# Editing a minibinder against an IrrE N-terminal-like domain-containing protein

The target is a bacterial IrrE N-terminal-like domain-containing protein.

Target sequence: MPCRTLVLLGGVMFKYIKKCALKTLQSNNISEFPIPIYAIEQIIIDHYFDIVIIPTLRKSCVFDQTLFVANLPDTEFRISLAHELGHILMHDFFIHSSRFEAQANAFAAYFLMPPSMFEGDLKQLNEWDLAEKYGVPVESIIKRAALITELSNKEMRIF

Starting binder sequence: MSKSKYLVLRYGNVTIPIPVPPDFDPEADLLYARAAKALLDAYRRENGLPDDERRPFDVSYVEAR

Modelled complex:
């Protein structure tokens, strides 16, 4: 049973993803939360991607150095942009996989809700207050909180 | 029935309607995105848009009589 291998690989990958997200925040001098949508757009553009808004688009996608997104409410738009930024920074768009989708989701979670702020905030704020502070859907708060539990559990499995 | 179909590119104050074929389906996401990409590429080529003026583009669909 490759349980230990899966836990170790998962832990290493999540630490890499977290490091990438925090480096991106630092490199772009991002200190305002919720992160302004224009700041995320500027990072994408600085990587030579065009952004095209198609109001009726059901699912965002990236091809030919171009990000295609729907015109979503700000909370959904912010998380969608951060997700695609994860792909831009970490993935070869030549290869597509569900694992890359999970990694982009983890990147967006760490980027929009950094550990240094979120873990303390979680002790004092409910999910609705957190969603407002970080400008993301409540579902994203729940998923972000689950990352703490999963990483902590994996680190404690060494027994 | 001869309703004209357009994709409308918006960038800053610029609005450019471009006709599309009668069989264009705005609900076919991938084909829509590819048409929008072609429109953006043509616009940049014709206007010599510099790389540092990359801003989000809106590409919406309209029908007109």
């Amino acid at each position: 049973m490759p349980c230990r291998t899966l836990v170790l690989l998962g832990g290493v990958m999540f630490k890499y993803i977290k490091k990438c997200a925090l480096k991106t925040l630092q490199s772009n001098n991002i200190s305002e939360f919720p992160i302004p949508i224009y700041a995320i757009e500027q990072i994408i553009i600085d990587h030579y991607f065009d952004i095209v808004i198609i109001p009726t688009l059901r699912k965002s996608c990236v091809f030919d150095q171009t990000l295609f997104v729907a015109n979503l409410p700000d909370t959904e738009f912010r998380i969608s942009l951060a997700h695609e930024l994860g792909h831009i920074l970490m993935h070869d768009f030549f290869i597509h996989s569900s694992r890359f989708e999970a990694q982009a989701n983890a990147f967006a979670a760490y980027f929009l809700m950094p550990p240094s702020m979120f873990e303390g905030d979680l002790k004092q704020l409910n999910e609705w207050d957190l969603a407002e502070k970080y400008g993301v859907p409540v579902e994203s708060i729940i998923k972000r909180a689950a990352l703490i539990t999963e990483l902590s559990n994996k680190e404690m499995r060494i027994f | 029935m001869s309703k004209s179909k357009y994709l409308v590119l918006r960038y800053g104050n610029v609005t450019i309607p471009i006709p599309v074929p009668p069989d264009f389906d705005p609900e076919a996401d991938l084909l829509y995105a590819r048409a929008a990409k072609a429109l953006l590429d043509a616009y940049r080529r014709e206007n010599g848009l510099p790389d540092d003026e990359r801003r989000p583009f809106d590409v919406s669909y309209v029908e007109a009589r």

All structures and binding effects here are computed predictions that only experiments could confirm.

## Mutant 1

The starting binder is the first working design. What happens with R to F at position 34, in its first helix?

Result: The edit is expected to reduce affinity sharply. Binder R34 rests against target F63, so an aromatic partner looks plausible, but the mutant has no reliably predicted binding mode. This site may need arginine's flexibility or charge. R34 stays.

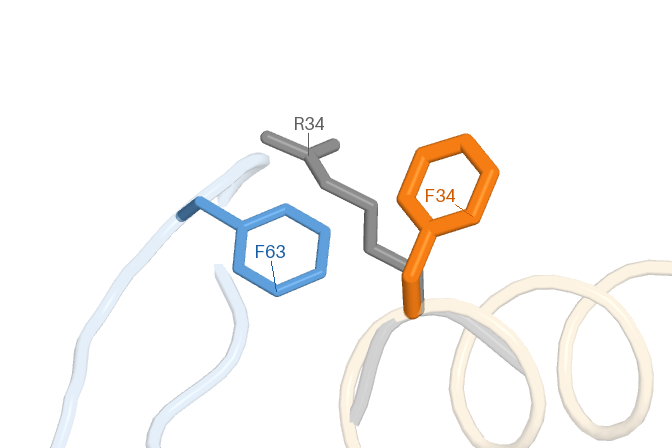
R to F at position 34 beside target F63, with the old side chain gray, the new one orange and target residues blue. Each close-up shows one of several predicted models, with close polar atoms joined by dashes; some don't hold up in repeat predictions, and the text doesn't count them.

## Mutant 2

What does K to R at position 37, in the same helix, do?

Result: A large loss of affinity is predicted. Binder K37 lies against target F63, D64, T66 and F68, hydrogen bonding to T66 and the D64 backbone. Arginine keeps the charge, yet the mutant cannot be placed with confidence, perhaps because its broader tip fits poorly. K37 stays.

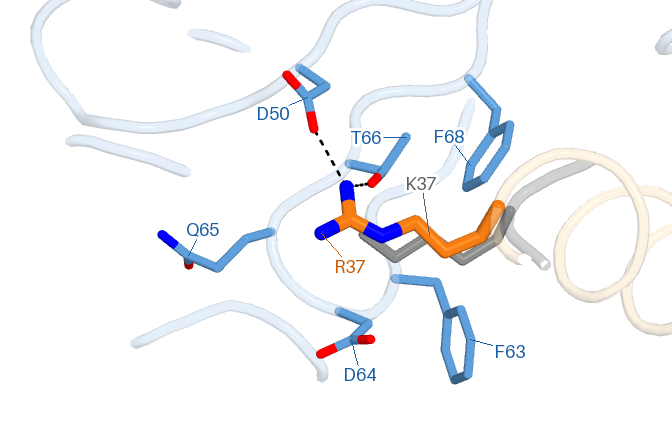
K to R at position 37, with target F63, D64, T66 and F68.

## Mutant 3

How does F to Y at position 57, in the binder's third strand, fare?

Result: It is expected to reduce affinity greatly. Binder F57 pairs its backbone with target I51 and I53. Tyrosine could make the same hydrogen bonds, so these contacts do not explain why the modelled complex becomes uncertain. The edit is dropped.

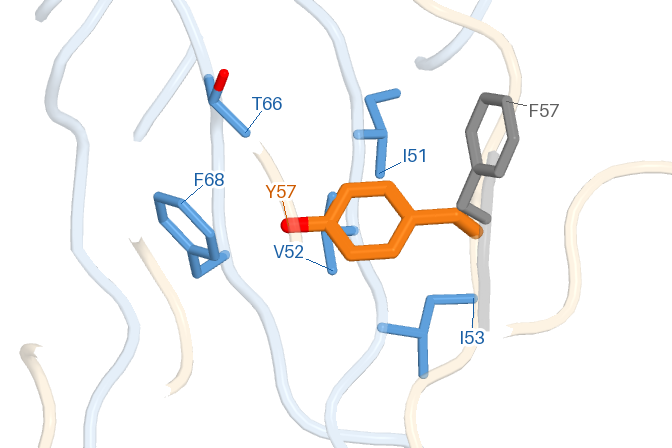
F to Y at position 57, overlaid on the earlier pose near target I51, V52 and I53.

## Mutant 4

What follows from R to K at position 44, in the binder's first helix?

Result: Predicted affinity falls steeply. Binder R44 forms a salt bridge with target D50, and no dependable arrangement emerges with lysine. The shorter side chain may reach the carboxylate less well. R44 is retained.

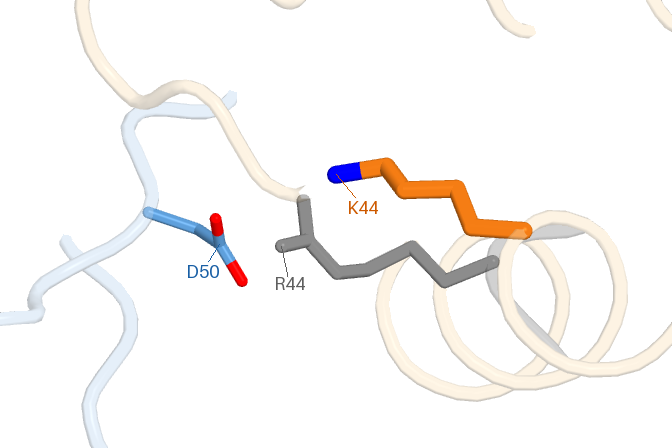
R to K at position 44, superimposed on the earlier pose beside target D50.

## Mutant 5

What is the effect of R to S at position 55, in the loop before the binder's third strand?

Result: This edit is expected to reduce affinity substantially. Binder R55 only grazes target I45 and I51, which hardly explains why the serine mutant lacks a convincing docked position. The working design is unchanged.

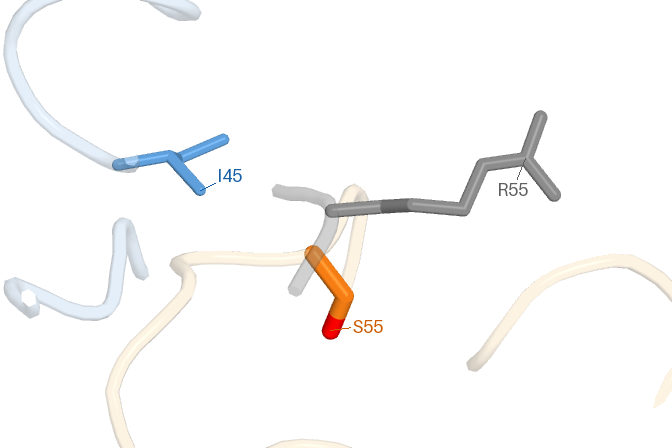
R to S at position 55, overlaid on the earlier pose near target I45.

## Mutant 6

What if the binder combines K to R at position 37 with R to S at position 55?

Result: The pair is expected to reduce affinity severely. It alters both binder K37's fit against the target patch around F63 and T66 and binder R55's marginal contact. As with each edit alone, the placement is unreliable, and neither is kept.

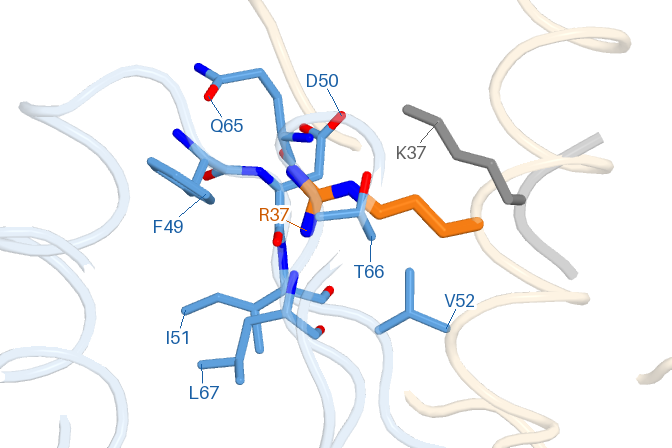
K to R at position 37, set on the earlier pose near target D50, V52, Q65 and T66.

## Mutant 7

How does the binder respond to R to K at position 55?

Result: Much weaker binding is predicted, with no trustworthy model of the complex. Positive charge alone apparently cannot replace binder R55 here, although its faint contacts with target I45 and I51 do not reveal why. The edit is discarded.

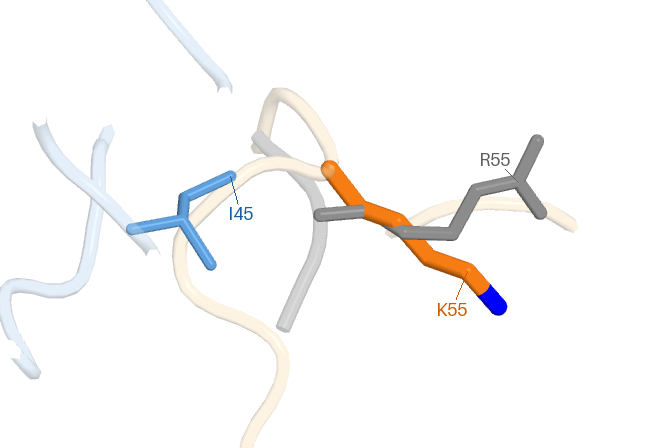
R to K at position 55, superimposed on the earlier pose beside target I45.

## Mutant 8

What comes of L to V at position 40, in the binder's first helix, together with R to S at position 55?

Result: The combination is expected to enhance affinity and becomes the working design. Binder L40 sat against target D50, whereas the smaller V40 only brushes D50 and V52. Binder S55 makes no lasting contact, and binder D41 now lies near the like-charged target D50.

These contacts do not explain the gain. Since the serine edit alone fared badly, valine appears to help when S55 is present, but it is never tested on its own.

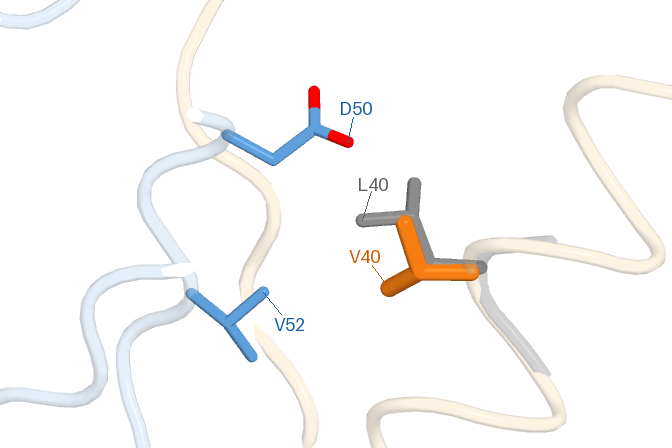
L to V at position 40, with target D50 and V52.

## Mutant 9

With V40 and S55 in place, what does R to K at position 54, in the binder's loop, do?

Result: It is expected to reduce affinity sharply. Binder R54 lies along target I45, Y48 and F49, hydrogen bonds to the Y48 backbone and forms a salt bridge with D50. Lysine leaves the docking uncertain, suggesting that this working design depends on arginine's broad polar tip. R54 stays.

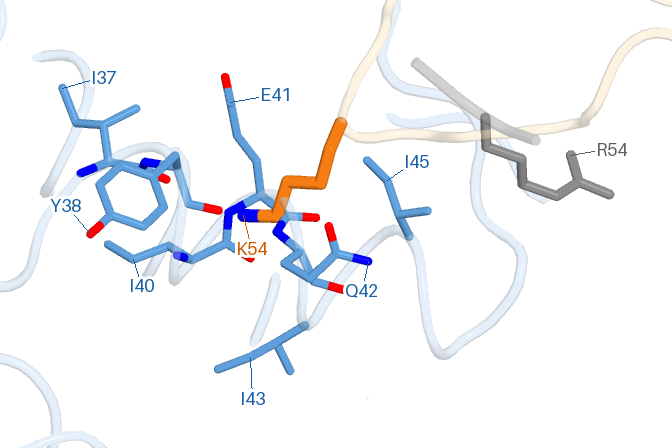
R to K at position 54, overlaid on the earlier pose near target E41, Q42 and I45.

## Mutant 10

What happens with P to V at position 56, in the binder's third strand?

Result: The edit is expected to enhance affinity and is carried forward. Binder P56 contacted target I51, while V56 also reaches E41 and I53. Nearby, the binder's S55 backbone gains hydrogen bonds to target D50 and I51, and binder D52 meets target Y48. Valine suits strands better than proline and may let the pairing extend.

Elsewhere, binder D41 is no longer close to target D50, and binder K37 loses its hydrogen bonds to target D64 and T66.

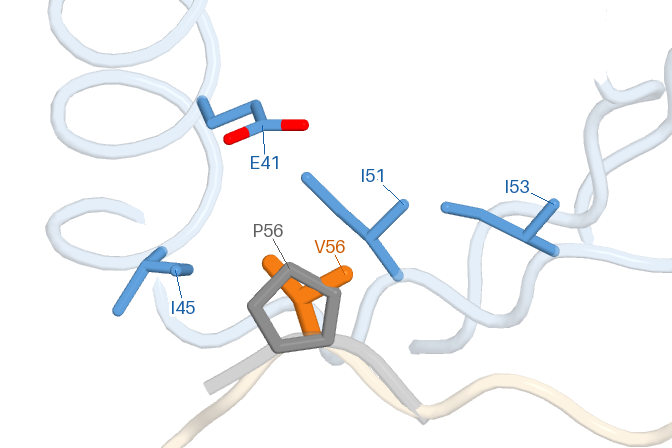
P to V at position 56, with target E41, I45, I51 and I53.

## Mutant 11

How does K to R at position 37 fare in this working design?

Result: Predicted affinity again drops heavily, and the binding mode is unresolved. Binder K37 still nestles against target F63, D64, T66 and F68, now without hydrogen bonds. That points to shape, more than lost bonds, as arginine's likely problem. Lysine remains.

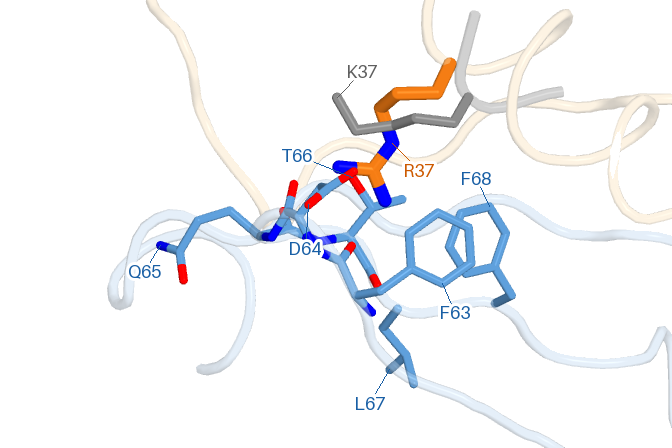
K to R at position 37, set on the earlier pose among target F63, D64, T66 and F68.

## Mutant 12

What is the effect of D to T at position 58, in the binder's third strand?

Result: Threonine is expected to enhance affinity and joins the working design. Binder D58 scarcely reached target I53, whereas T58 settles against it. An uncharged, branched side chain probably suits both the strand and this hydrophobic neighbor. The gain comes although binder R34 loses its contact with target F63.

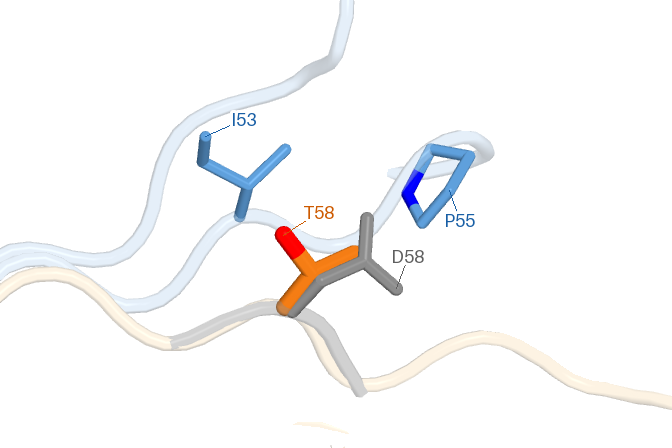
D to T at position 58, with target I53 and P55.

## Mutant 13

What follows from D to G at position 29 plus R to A at position 44, both in the binder's first helix?

Result: Together they are expected to reduce affinity greatly, and both are dropped. Binder D29 touched target L57 and held R58 through a salt bridge and a hydrogen bond to its backbone; glycine merely skims L57. Binder A44 gives up the salt bridge to target D50.

Binder E27, F57 and S60 also lose contacts with target R58, D50 and P55, respectively. Removing the charge pairs probably loosens the interface, but neither edit can be singled out.

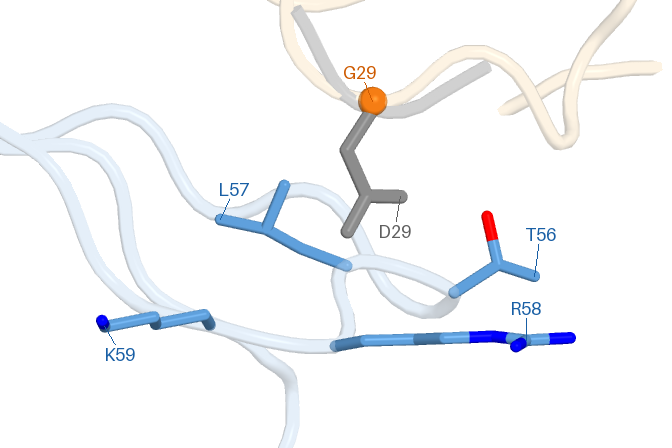
D to G at position 29, with target T56, L57, R58 and K59.

## Mutant 14

How does A to E at position 33, in the same binder helix, turn out?

Result: A major loss of affinity is expected. Binder A33 tucks against target F63 and F68, and the glutamate mutant yields no credible bound structure. A larger, charged group is probably hard to bury against these aromatic rings. A33 stays.

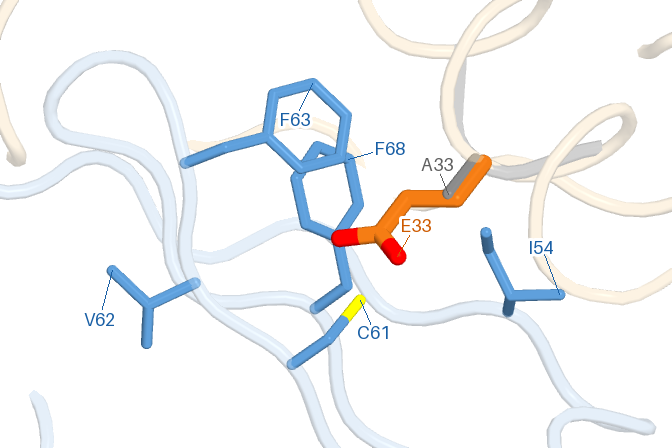
A to E at position 33, overlaid on the earlier pose near target I54, F63 and F68.

## Mutant 15

Now that the binder carries V56 and T58, what does R to K at position 54 do?

Result: It is expected to leave affinity about the same. Binder K54 keeps contact with target I45, Y48, F49 and D50, but loses arginine's hydrogen bond and salt bridge. This edit was very costly in mutant 9, so the revised strand may have made those polar links less necessary. With no gain, R54 is retained.

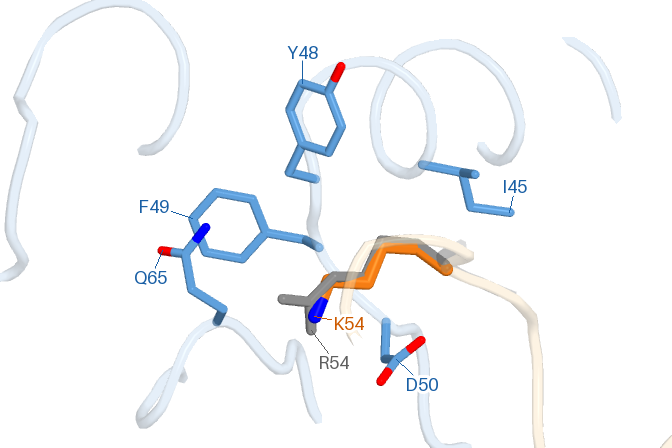
R to K at position 54, with target I45, Y48, F49 and D50.

## Mutant 16

What if the binder's first helix takes Y to R at position 32 and K to V at position 37?

Result: The pair is expected to reduce affinity steeply, leaving no well-defined complex. Binder Y32 leaned on target I54, and binder K37 spanned the target patch around F63 and F68. Arginine may cover isoleucine poorly and valine may be too short, but their effects cannot be separated. Neither is adopted.

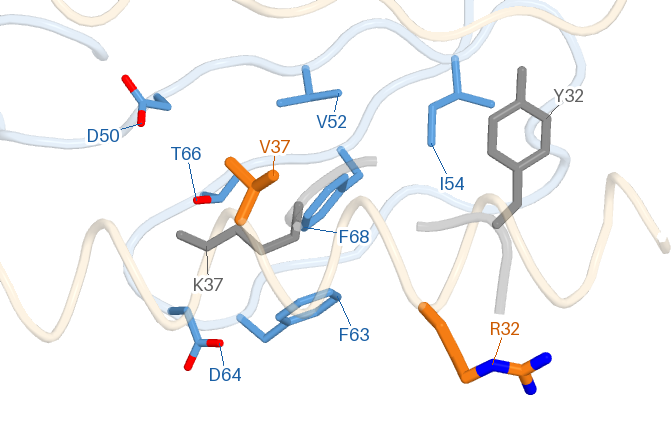
Y to R at position 32 and K to V at position 37, set on the earlier pose near target I54, F63, T66 and F68.

## Mutant 17

What comes of S to A at position 55, in the binder's loop?

Result: Predicted affinity is essentially unchanged. Binder A55 preserves serine's backbone hydrogen bonds to target D50 and I51, so the hydroxyl seems dispensable. Binder D29 loses its packing against target R58 at no evident cost. S55 stays.

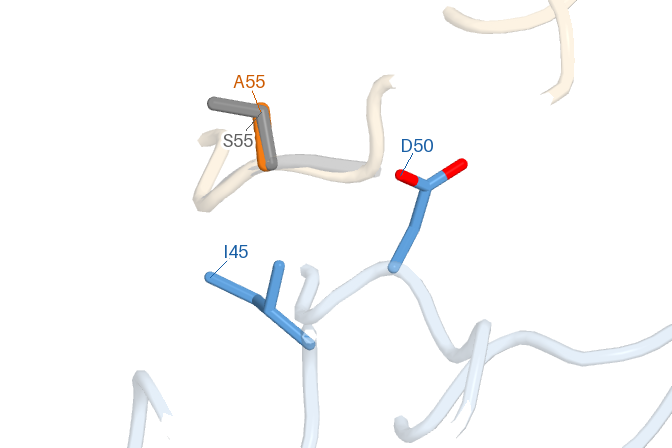
S to A at position 55, with target I45 and D50.

## What the target wants from a binder

The best design overall is mutant 12, which is expected to bind far more strongly than the start. It carries L to V at position 40, R to S at position 55, P to V at position 56 and D to T at position 58.

Final binder sequence: MSKSKYLVLRYGNVTIPIPVPPDFDPEADLLYARAAKALVDAYRRENGLPDDERSVFTVSYVEAR

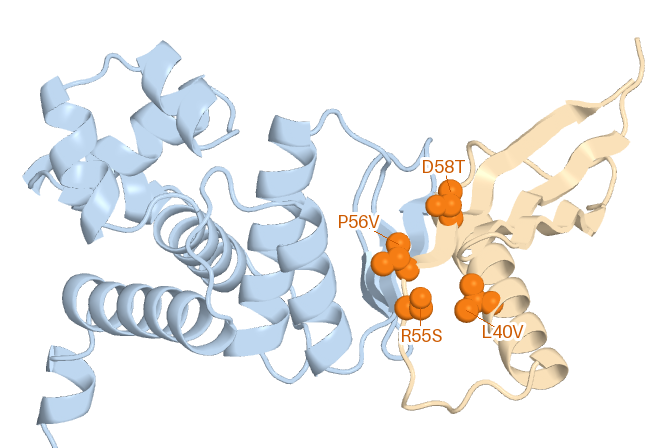
The final complex, with the target pale blue, the binder pale orange and side chains that differ from the start as orange spheres.

The predictions favor a binder whose backbone, at S55, F57 and V59, pairs with target I51 and I53. Branched, uncharged side chains at binder positions 56 and 58 add packing along this strand. Binder position 55 accepts serine or alanine in the final setting, though serine first paid off only alongside V40. Binder position 54 accommodates a long, positive side chain against target I45 and Y48, with arginine the safer choice.

On the binder's helix, the predictions favor small A33 against target F63 and F68, lysine at position 37, and keeping Y32 over target I54. They also support retaining binder D29 and R44 opposite target R58 and D50.

Edits to avoid in the binder include glutamate at position 33, phenylalanine at 34 and removal of both helix salt bridges. Even conservative replacements, namely arginine at 37, lysine at 44 and tyrosine at 57, are expected to reduce affinity sharply.